Client: The target is a DUF424 domain-containing protein from Archaea: MITMKVTNINGEILLAAADSELVGREFRSGRLHINVKPEFYGEMKVSDETFLSTMNICTIANLVGRHVIDLAIKANFIDPENVINIGDVPHAQMARMPE

The starting minibinder is: NKKEKKIKKRALNIVFIFLEQFKEQTKGKIDEEDKEQAKIYFKSFVGNLKFYKKSKKKKKKKKKKKKKKFSKEEYEEIMREKFEDLLELIKKNQ

Computed backbone of the complex, before any changes:
Amino acid sequence: MITMKVTNINGEILLAAADSELVGREFRSGRLHINVKPEFYGEMKVSDETFLSTMNICTIANLVGRHVIDLAIKANFIDPENVINIGDVPHAQMARMPE
Amino acid sequence: NKKEKKIKKRALNIVFIFLEQFKEQTKGKIDEEDKEQAKIYFKSFVGNLKFYKKSKKKKKKKKKKKKKKFSKEEYEEIMREKFEDLLELIKKNQ
Repeated sequence: MITMKVTNINGEILLAAADSELVGREFRSGRLHINVKPEFYGEMKVSDETFLSTMNICTIANLVGRHVIDLAIKANFIDPENVINIGDVPHAQMARMPE
Repeated sequence: NKKEKKIKKRALNIVFIFLEQFKEQTKGKIDEEDKEQAKIYFKSFVGNLKFYKKSKKKKKKKKKKKKKKFSKEEYEEIMREKFEDLLELIKKNQ
């Protein structure tokens, strides 16, 4: 399952999404650290399709987990070379700009 | 120019949001050790910049002319500039 939250911040549409099993957990590997806070990633569980539809409308995305990252890569929202691995936990962010 | 000002303002806004997220994920502070992590995450973030067209005005032609909008590299440079500016501001206020 995917847990996500959509927030409007100063005209940007922020999508924060995480694999649901990661929410509430903290990961550290070397100097890299991420706290997968439910206050930020939300508590609403959604389908893969809803997540992908929301990726199409957001202007900024913050993604954590193998499942959400693999979906985003397949849909060309994230390049594999631009994924940060915190141990076994992948993390990536993106922004969408008008040409 | 007005278009450039709009892009720089949006870049500042986006980078500010990025840094607020970073602080939230690392408990509200950016010390020297956190700065290095922030730079690593930021590089990944700008690497994933995606562009979309508002195609309603593009239907006119092949438009090989005046595509002199901002390239991905130019956007990245502007965002990097705002990132460094904001990091310096945070250092001075901590």

Consultant: All structures and effects on binding here are computed predictions, with no laboratory measurement behind them.

Client: The first trial is Glu24Met, in the binder's first helix, where the backbone hydrogen-bonds to target Lys37. Should it be avoided?

Consultant: Not necessarily; it's predicted to be neutral. Methionine keeps that bond and adds packing on target Phe40, apparently for little gain. The starting design remains the current lead.

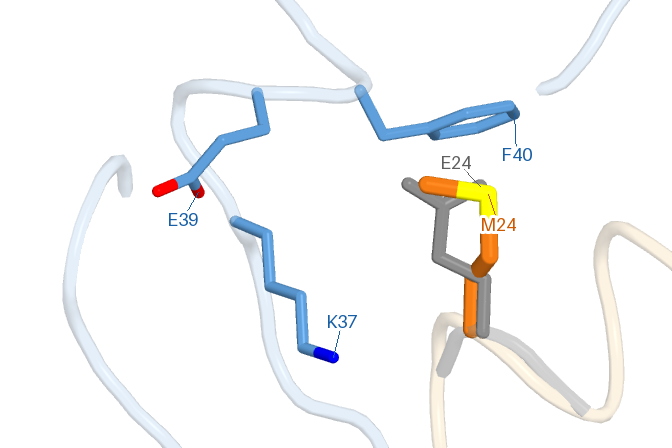
Glu24Met beside target Lys37 and Phe40, with the old side chain gray, the new one orange and target residues blue. The close-ups each come from a single predicted structure, whose polar contacts are dashed; only those that persist from model to model count as bonds in the text.

Client: Binder Asn48, in the second helix, hydrogen-bonds to the target backbone at Asp79, Asn82 and Gln93. Would an Asn48Met variant lose grip?

Consultant: Yes, its predicted grip loosens. Methionine packs into the same site but makes none of those bonds, which probably matter more than added hydrophobic bulk.

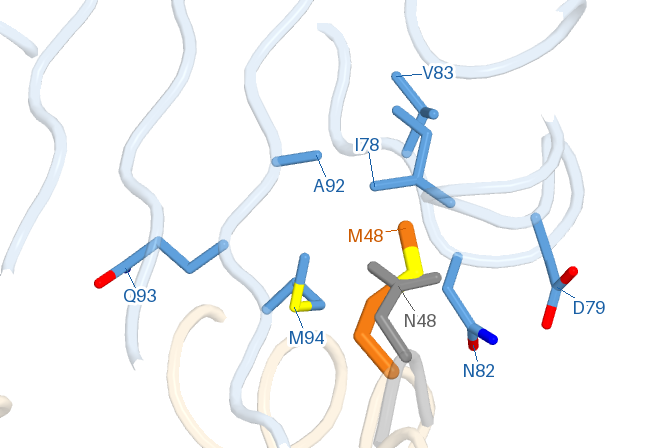
Asn48Met among target Asp79, Asn82, Gln93 and Met94.

Client: In the first helix, Arg10 forms a salt bridge with target Glu12 and bonds to the Arg96 backbone, while Gln21 touches target Leu14, Phe40 and Asn62. After Arg10Ile+Gln21Val, is binding more or less avid?

Consultant: More avid, the predictions say, making this the current lead. Ile10 packs on target Met97 and Pro98, and Val21 keeps the Phe40 contact. Hydrophobic packing may outweigh the lost polar bonds, though neither substitution can be credited alone.

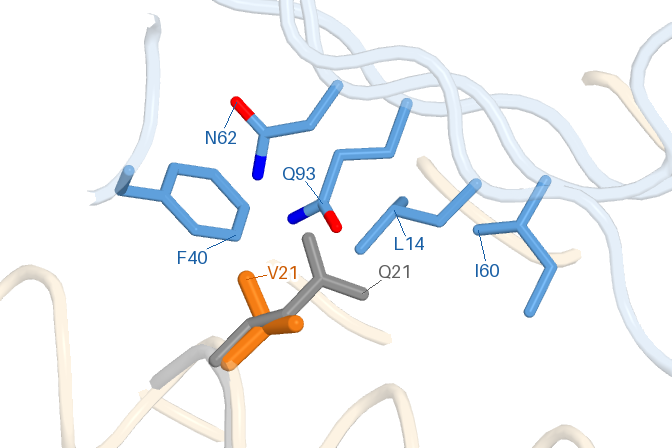
Gln21Val near target Leu14, Phe40 and Asn62.

Client: Lys3, early in that helix, hydrogen-bonds to the backbone of target Glu99. Does Lys3Arg hurt binding?

Consultant: No, predicted binding is essentially unchanged. Arginine offers the same charge and makes the same bond.

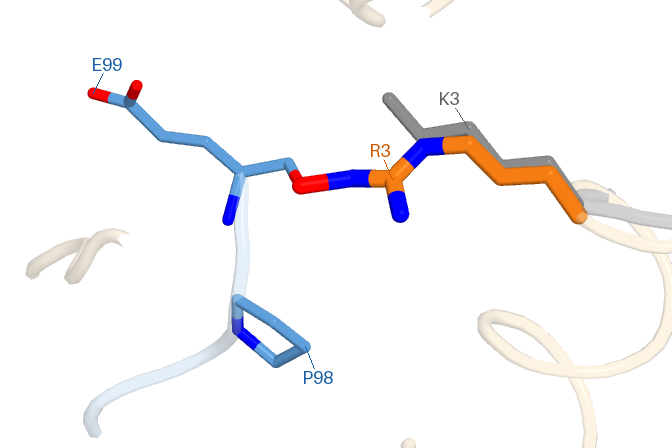
Lys3Arg beside target Pro98 and Glu99.

Client: Tyr75, in the binder's third helix, rests on target Met97 and bonds to the Pro98 backbone. Should Tyr75Glu be avoided?

Consultant: Yes, predicted binding drops sharply. Glutamate hardly reaches either residue. It likely leaves Met97 without its aromatic cover and brings negative charge near target Glu99.

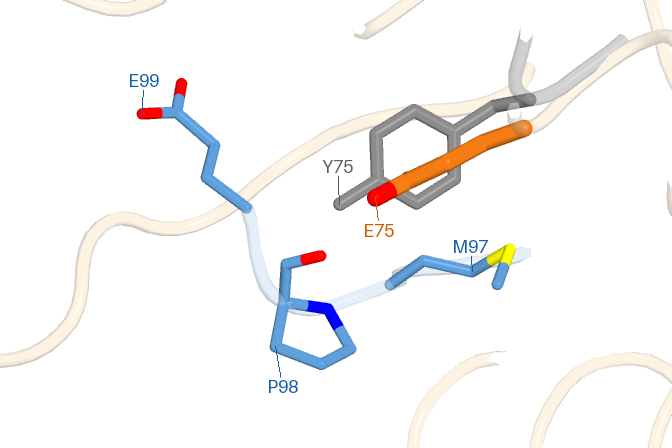
Tyr75Glu with target Met97, Pro98 and Glu99.

Client: Ser44, in the second helix, bonds to the target's Asn82 backbone, and Leu49, in the following loop, packs on target Ala95 and Met97. Would Ser44Lys+Leu49Asn lose grip?

Consultant: Yes, the modelled grip loosens. Lys44 bonds to the target's Glu81 backbone instead, and Asn49 loses Ala95. A polar residue may suit that hydrophobic patch poorly, but the lysine could also be responsible.

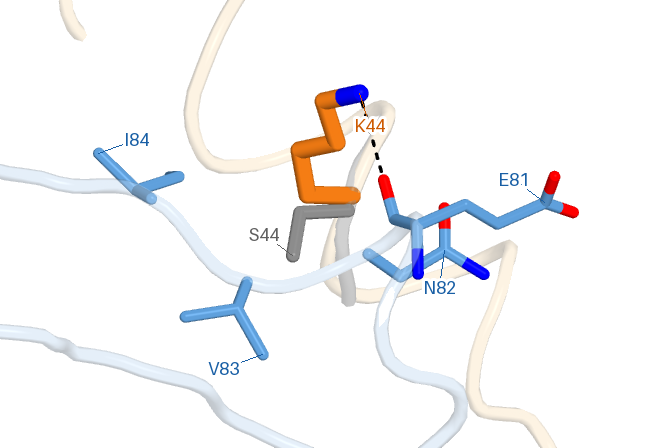
Ser44Lys near target Glu81, Asn82 and Ile84.

Client: Phe18, in the first helix, lies against target Gln93. After Phe18Val, does the binder hold more or less avidly?

Consultant: Far less avidly, by prediction. Valine only grazes target Ile60 and Gln93, and binder Ile14 loses contact with target Met97. The ring probably fills space that valine cannot.

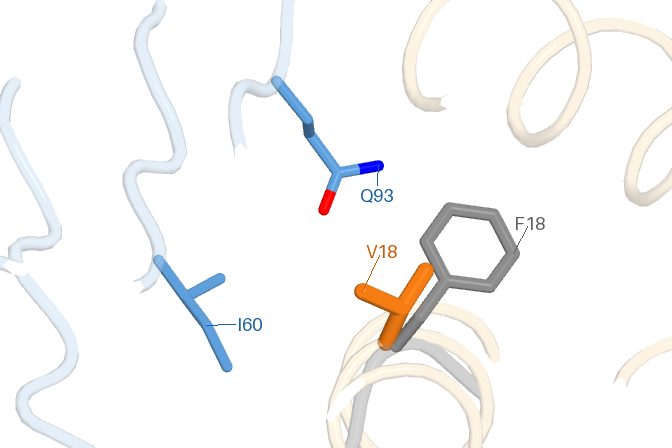
Phe18Val with target Ile60 and Gln93.

Client: Tyr52, on the binder's strand, packs along target Arg96 to Pro98 and pairs backbones with Met97 and Glu99. Neighboring Lys53 just brushes Glu99. Does Tyr52Val+Lys53Glu hurt?

Consultant: Yes, it's predicted to hurt. Val52 loses the Met97 packing and the Glu99 bond, and Glu53 finds no lasting partner. Weaker strand pairing or repulsion from Glu99 could explain it.

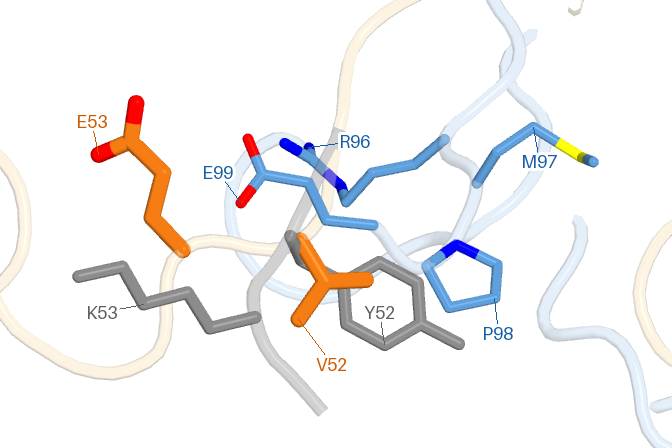
Tyr52Val+Lys53Glu along target Arg96 to Glu99.

Client: Gln37, in the second helix, touches target Leu32 and bonds to the His33 backbone. Should Gln37Ala be avoided?

Consultant: Not necessarily; it's computed to be neutral. Alanine trades those contacts for packing on target Arg31, suggesting that the glutamine's bond is dispensable.

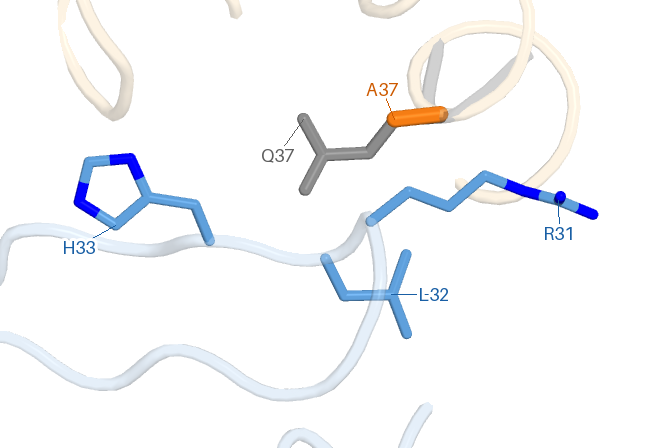
Gln37Ala beside target Arg31, Leu32 and His33.

Client: Gln25, in the first helix, packs on target Ile34 and hydrogen-bonds to Asn35, Tyr41 and Asn62. The strand's Phe51 touches target Met97 and Glu99. Would Gln25Thr+Phe51Leu lose grip?

Consultant: No, the predicted grip stays the same. Thr25 keeps the backbone bond to Asn35 and packs on target Phe40 and Tyr41, perhaps offsetting its losses. Leu51 preserves the phenylalanine's contacts.

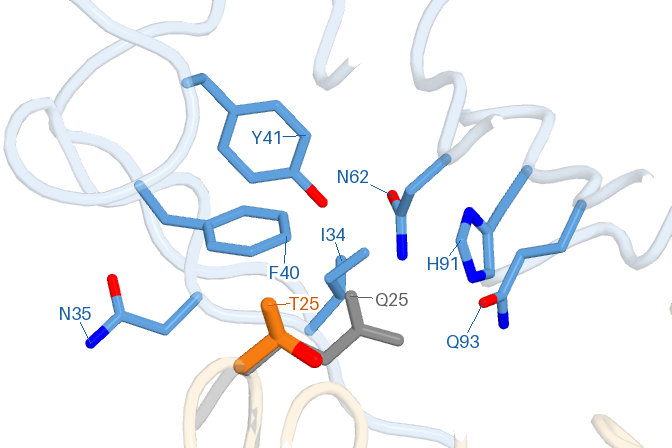
Gln25Thr near target Asn35, Phe40, Tyr41 and Asn62.

Client: Ile7, in the first helix, skims target Met97 and Pro98, and Glu33, in the second, skims target Arg31. After Ile7Met+Glu33Ser, is binding more or less avid?

Consultant: Less avid, the modelling suggests. Met7 packs more fully on Met97 and Pro98, while Ser33 has no stable contact. These contacts don't readily explain the decline.

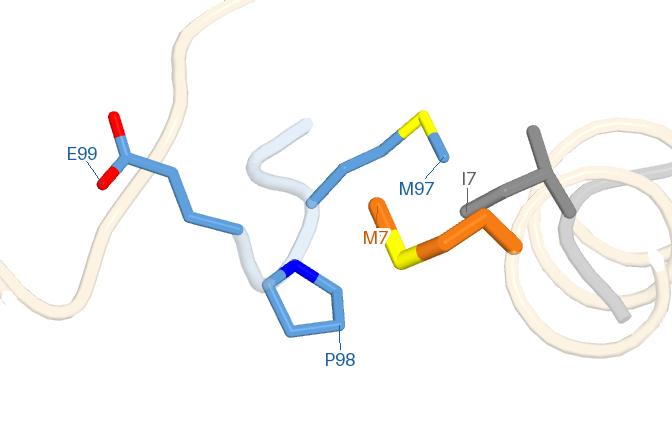
Ile7Met beside target Met97 and Pro98.

Client: In the first helix, Ile10 packs on target Met97 and Pro98, and Ile14 on target Glu12, Ile60 and Met97. Does Ile10Ala+Ile14Trp hurt?

Consultant: Yes, it hurts predicted binding badly. Trp14 gains contacts, including a hydrogen bond to Glu12, but Ala10 scarcely reaches Met97. Binder Leu49 loses Met97 too, and Tyr75 loses its bond to Pro98. Shrinking one side chain while enlarging another may disrupt this cluster.

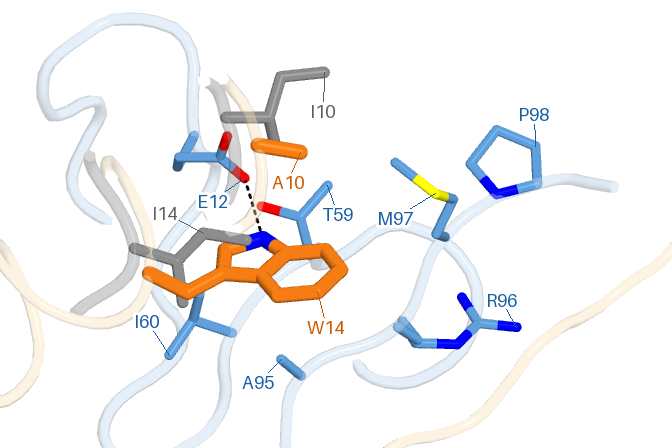
Ile10Ala+Ile14Trp among target Glu12, Ile60, Met97 and Pro98.

Client: Asn13, in the same helix, hydrogen-bonds to target Asn10 and Glu12. Should Asn13Leu be avoided?

Consultant: Not necessarily; the prediction is neutral. Leucine packs against both residues, which seemingly serves as well as bonding to them.

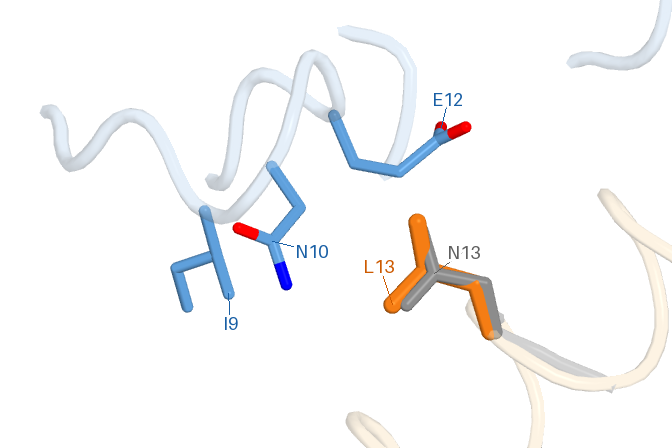
Asn13Leu beside target Asn10 and Glu12.

Client: Binder Lys3 bonds to the target's Glu99 backbone, while Lys54, in the loop after the strand, has no persistent partner. Would Lys3Gln+Lys54Gln lose grip?

Consultant: No, the computed grip holds steady. Gln3 drifts to a faint contact with Glu99, and Gln54 packs on target Pro98. Both positions look peripheral.

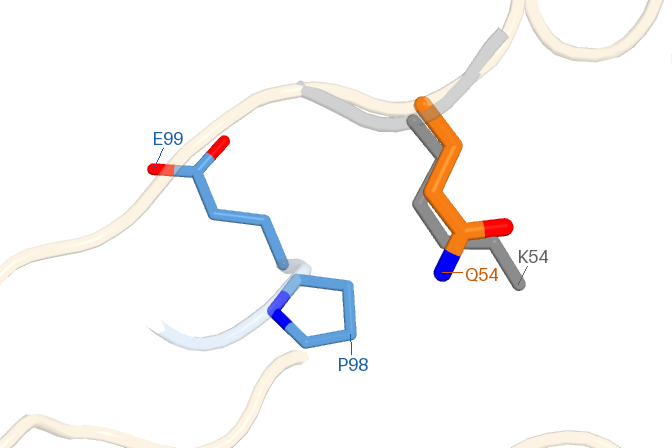
Lys54Gln near target Pro98 and Glu99.

Client: Binder Asn48 still bonds to the target backbone at Asp79, Asn82 and Gln93. After Asn48His, is binding more or less avid?

Consultant: Less avid, by prediction. Histidine retains the Asp79 and Gln93 bonds but loses the one to Asn82. Together with the methionine result, this suggests the site prefers asparagine's compact amide.

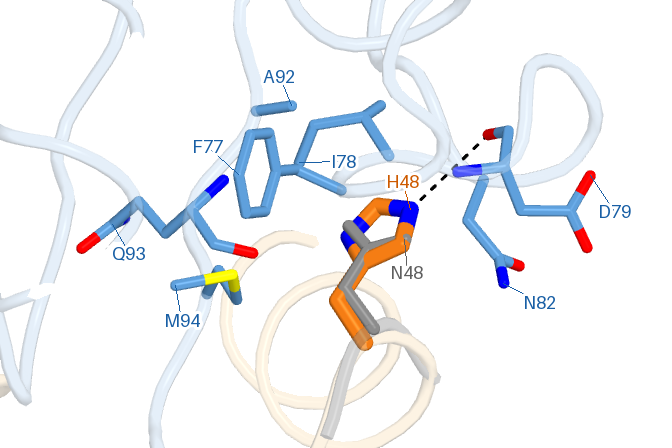
Asn48His among target Asp79, Asn82 and Gln93.

Client: Phe45, in the second helix, packs on target Gln93, Met94 and Ala95, close to Asn48 and its bonds to the target backbone. Does Phe45Tyr+Asn48Ile hurt?

Consultant: Yes, predicted binding falls steeply, and the complex can't be modelled reliably enough to read contacts. Isoleucine's side chain cannot hydrogen-bond, which fits the earlier losses at position 48, but the tyrosine may contribute too.

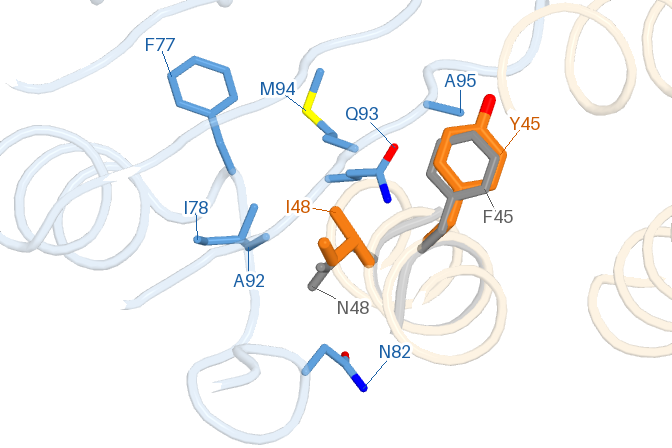
Phe45Tyr+Asn48Ile with target Asn82, Gln93, Met94 and Ala95.

Client: Binder Glu24 has a salt bridge and backbone bond with target Lys37, while binder Gln37 contacts target Leu32 and His33. Should Glu24Lys+Gln37Gly be avoided?

Consultant: Not necessarily; it's neutral in the predictions. Lys24 keeps only the backbone bond, Gly37 grazes target Arg31, and binder Thr26 settles against target His33. Again, neither original side chain seems essential.

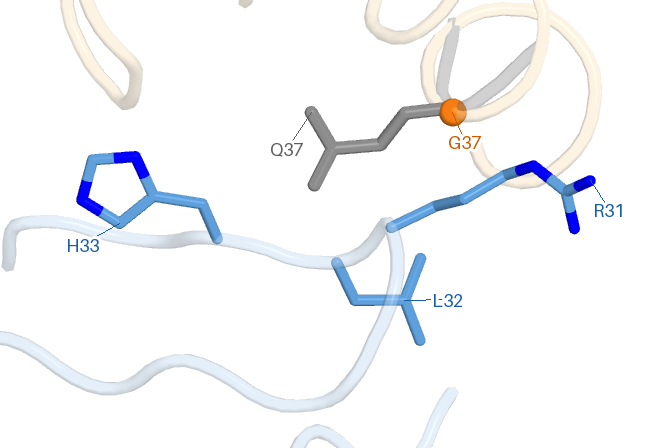
Gln37Gly near target Arg31, Leu32 and His33.

Client: The binder's Tyr41, in the second helix, packs on target Leu32, Ile84 and His91 and bonds to the His33 backbone. Would Tyr41Lys lose grip?

Consultant: No, its predicted grip tightens, and it becomes the current lead. Lysine keeps the His33 bond and Ile84 contact, while binder Thr26 gains target His33 and binder Phe45 gains target Ile60. The slimmer, flexible side chain may let its neighbors sit closer.

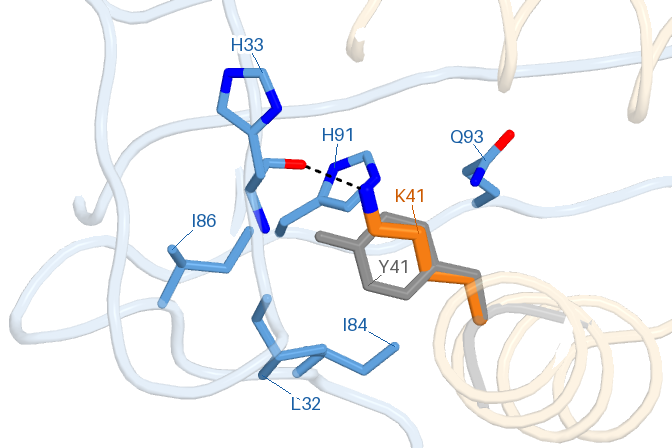
Tyr41Lys among target Leu32, His33, Ile84 and His91.

Client: Binder Ser44 bonds to the target's Asn82 backbone and touches Ile84. After Ser44Ala, is binding more or less avid?

Consultant: Apparently neither; predicted binding looks unchanged. Alanine packs on both residues, so the hydroxyl seems optional, even though a few nearby contacts lapse.

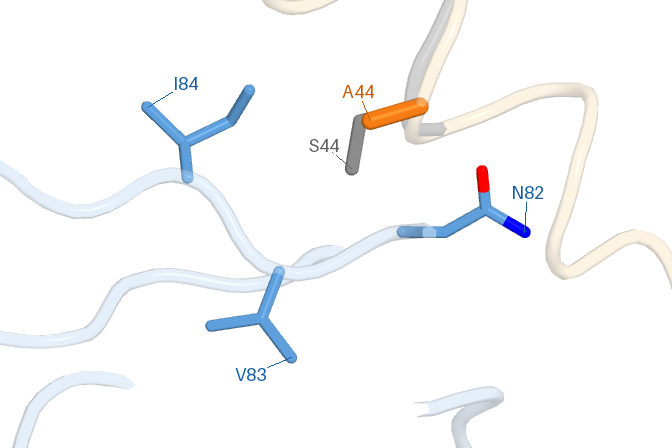
Ser44Ala beside target Asn82 and Ile84.

Client: Which design comes out best overall?

Consultant: The one carrying Arg10Ile+Gln21Val+Tyr41Lys, with a confidently modelled interface and far better predicted binding than the start: NKKEKKIKKIALNIVFIFLEVFKEQTKGKIDEEDKEQAKIKFKSFVGNLKFYKKSKKKKKKKKKKKKKKFSKEEYEEIMREKFEDLLELIKKNQ

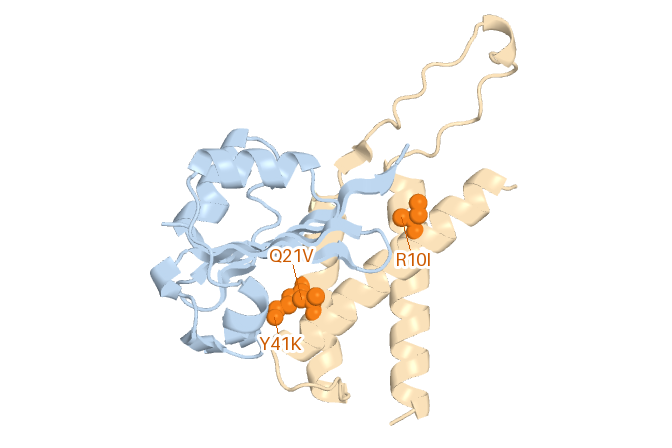
The final complex, with the target pale blue, the binder pale orange and side chains that differ from the start as orange spheres.

Client: What does this target want from a binder?

Consultant: The predictions favor hydrophobic cover around target Met97 and Pro98, supplied by binder Tyr75, Ile10, Ile14 and Leu49, alongside a strand whose Lys50 and Tyr52 pair with the target backbone. The evidence is firmest for Tyr75, since the other positions tested there changed in pairs.

They also favor a large ring at binder position 18 against target Gln93, asparagine at 48 to bond with the target backbone, and lysine over tyrosine at 41. Valine at 21 fits against target Phe40, and small serine or alanine suits 44. Binder positions 3, 13, 24, 25, 37, 51 and 54 tolerated the substitutions tried.

They disfavor shrinking Phe18, putting an acid at 75, replacing Asn48, or combining a small residue at 10 with a bulky one at 14. Extra contacts alone are no assurance of better predicted binding.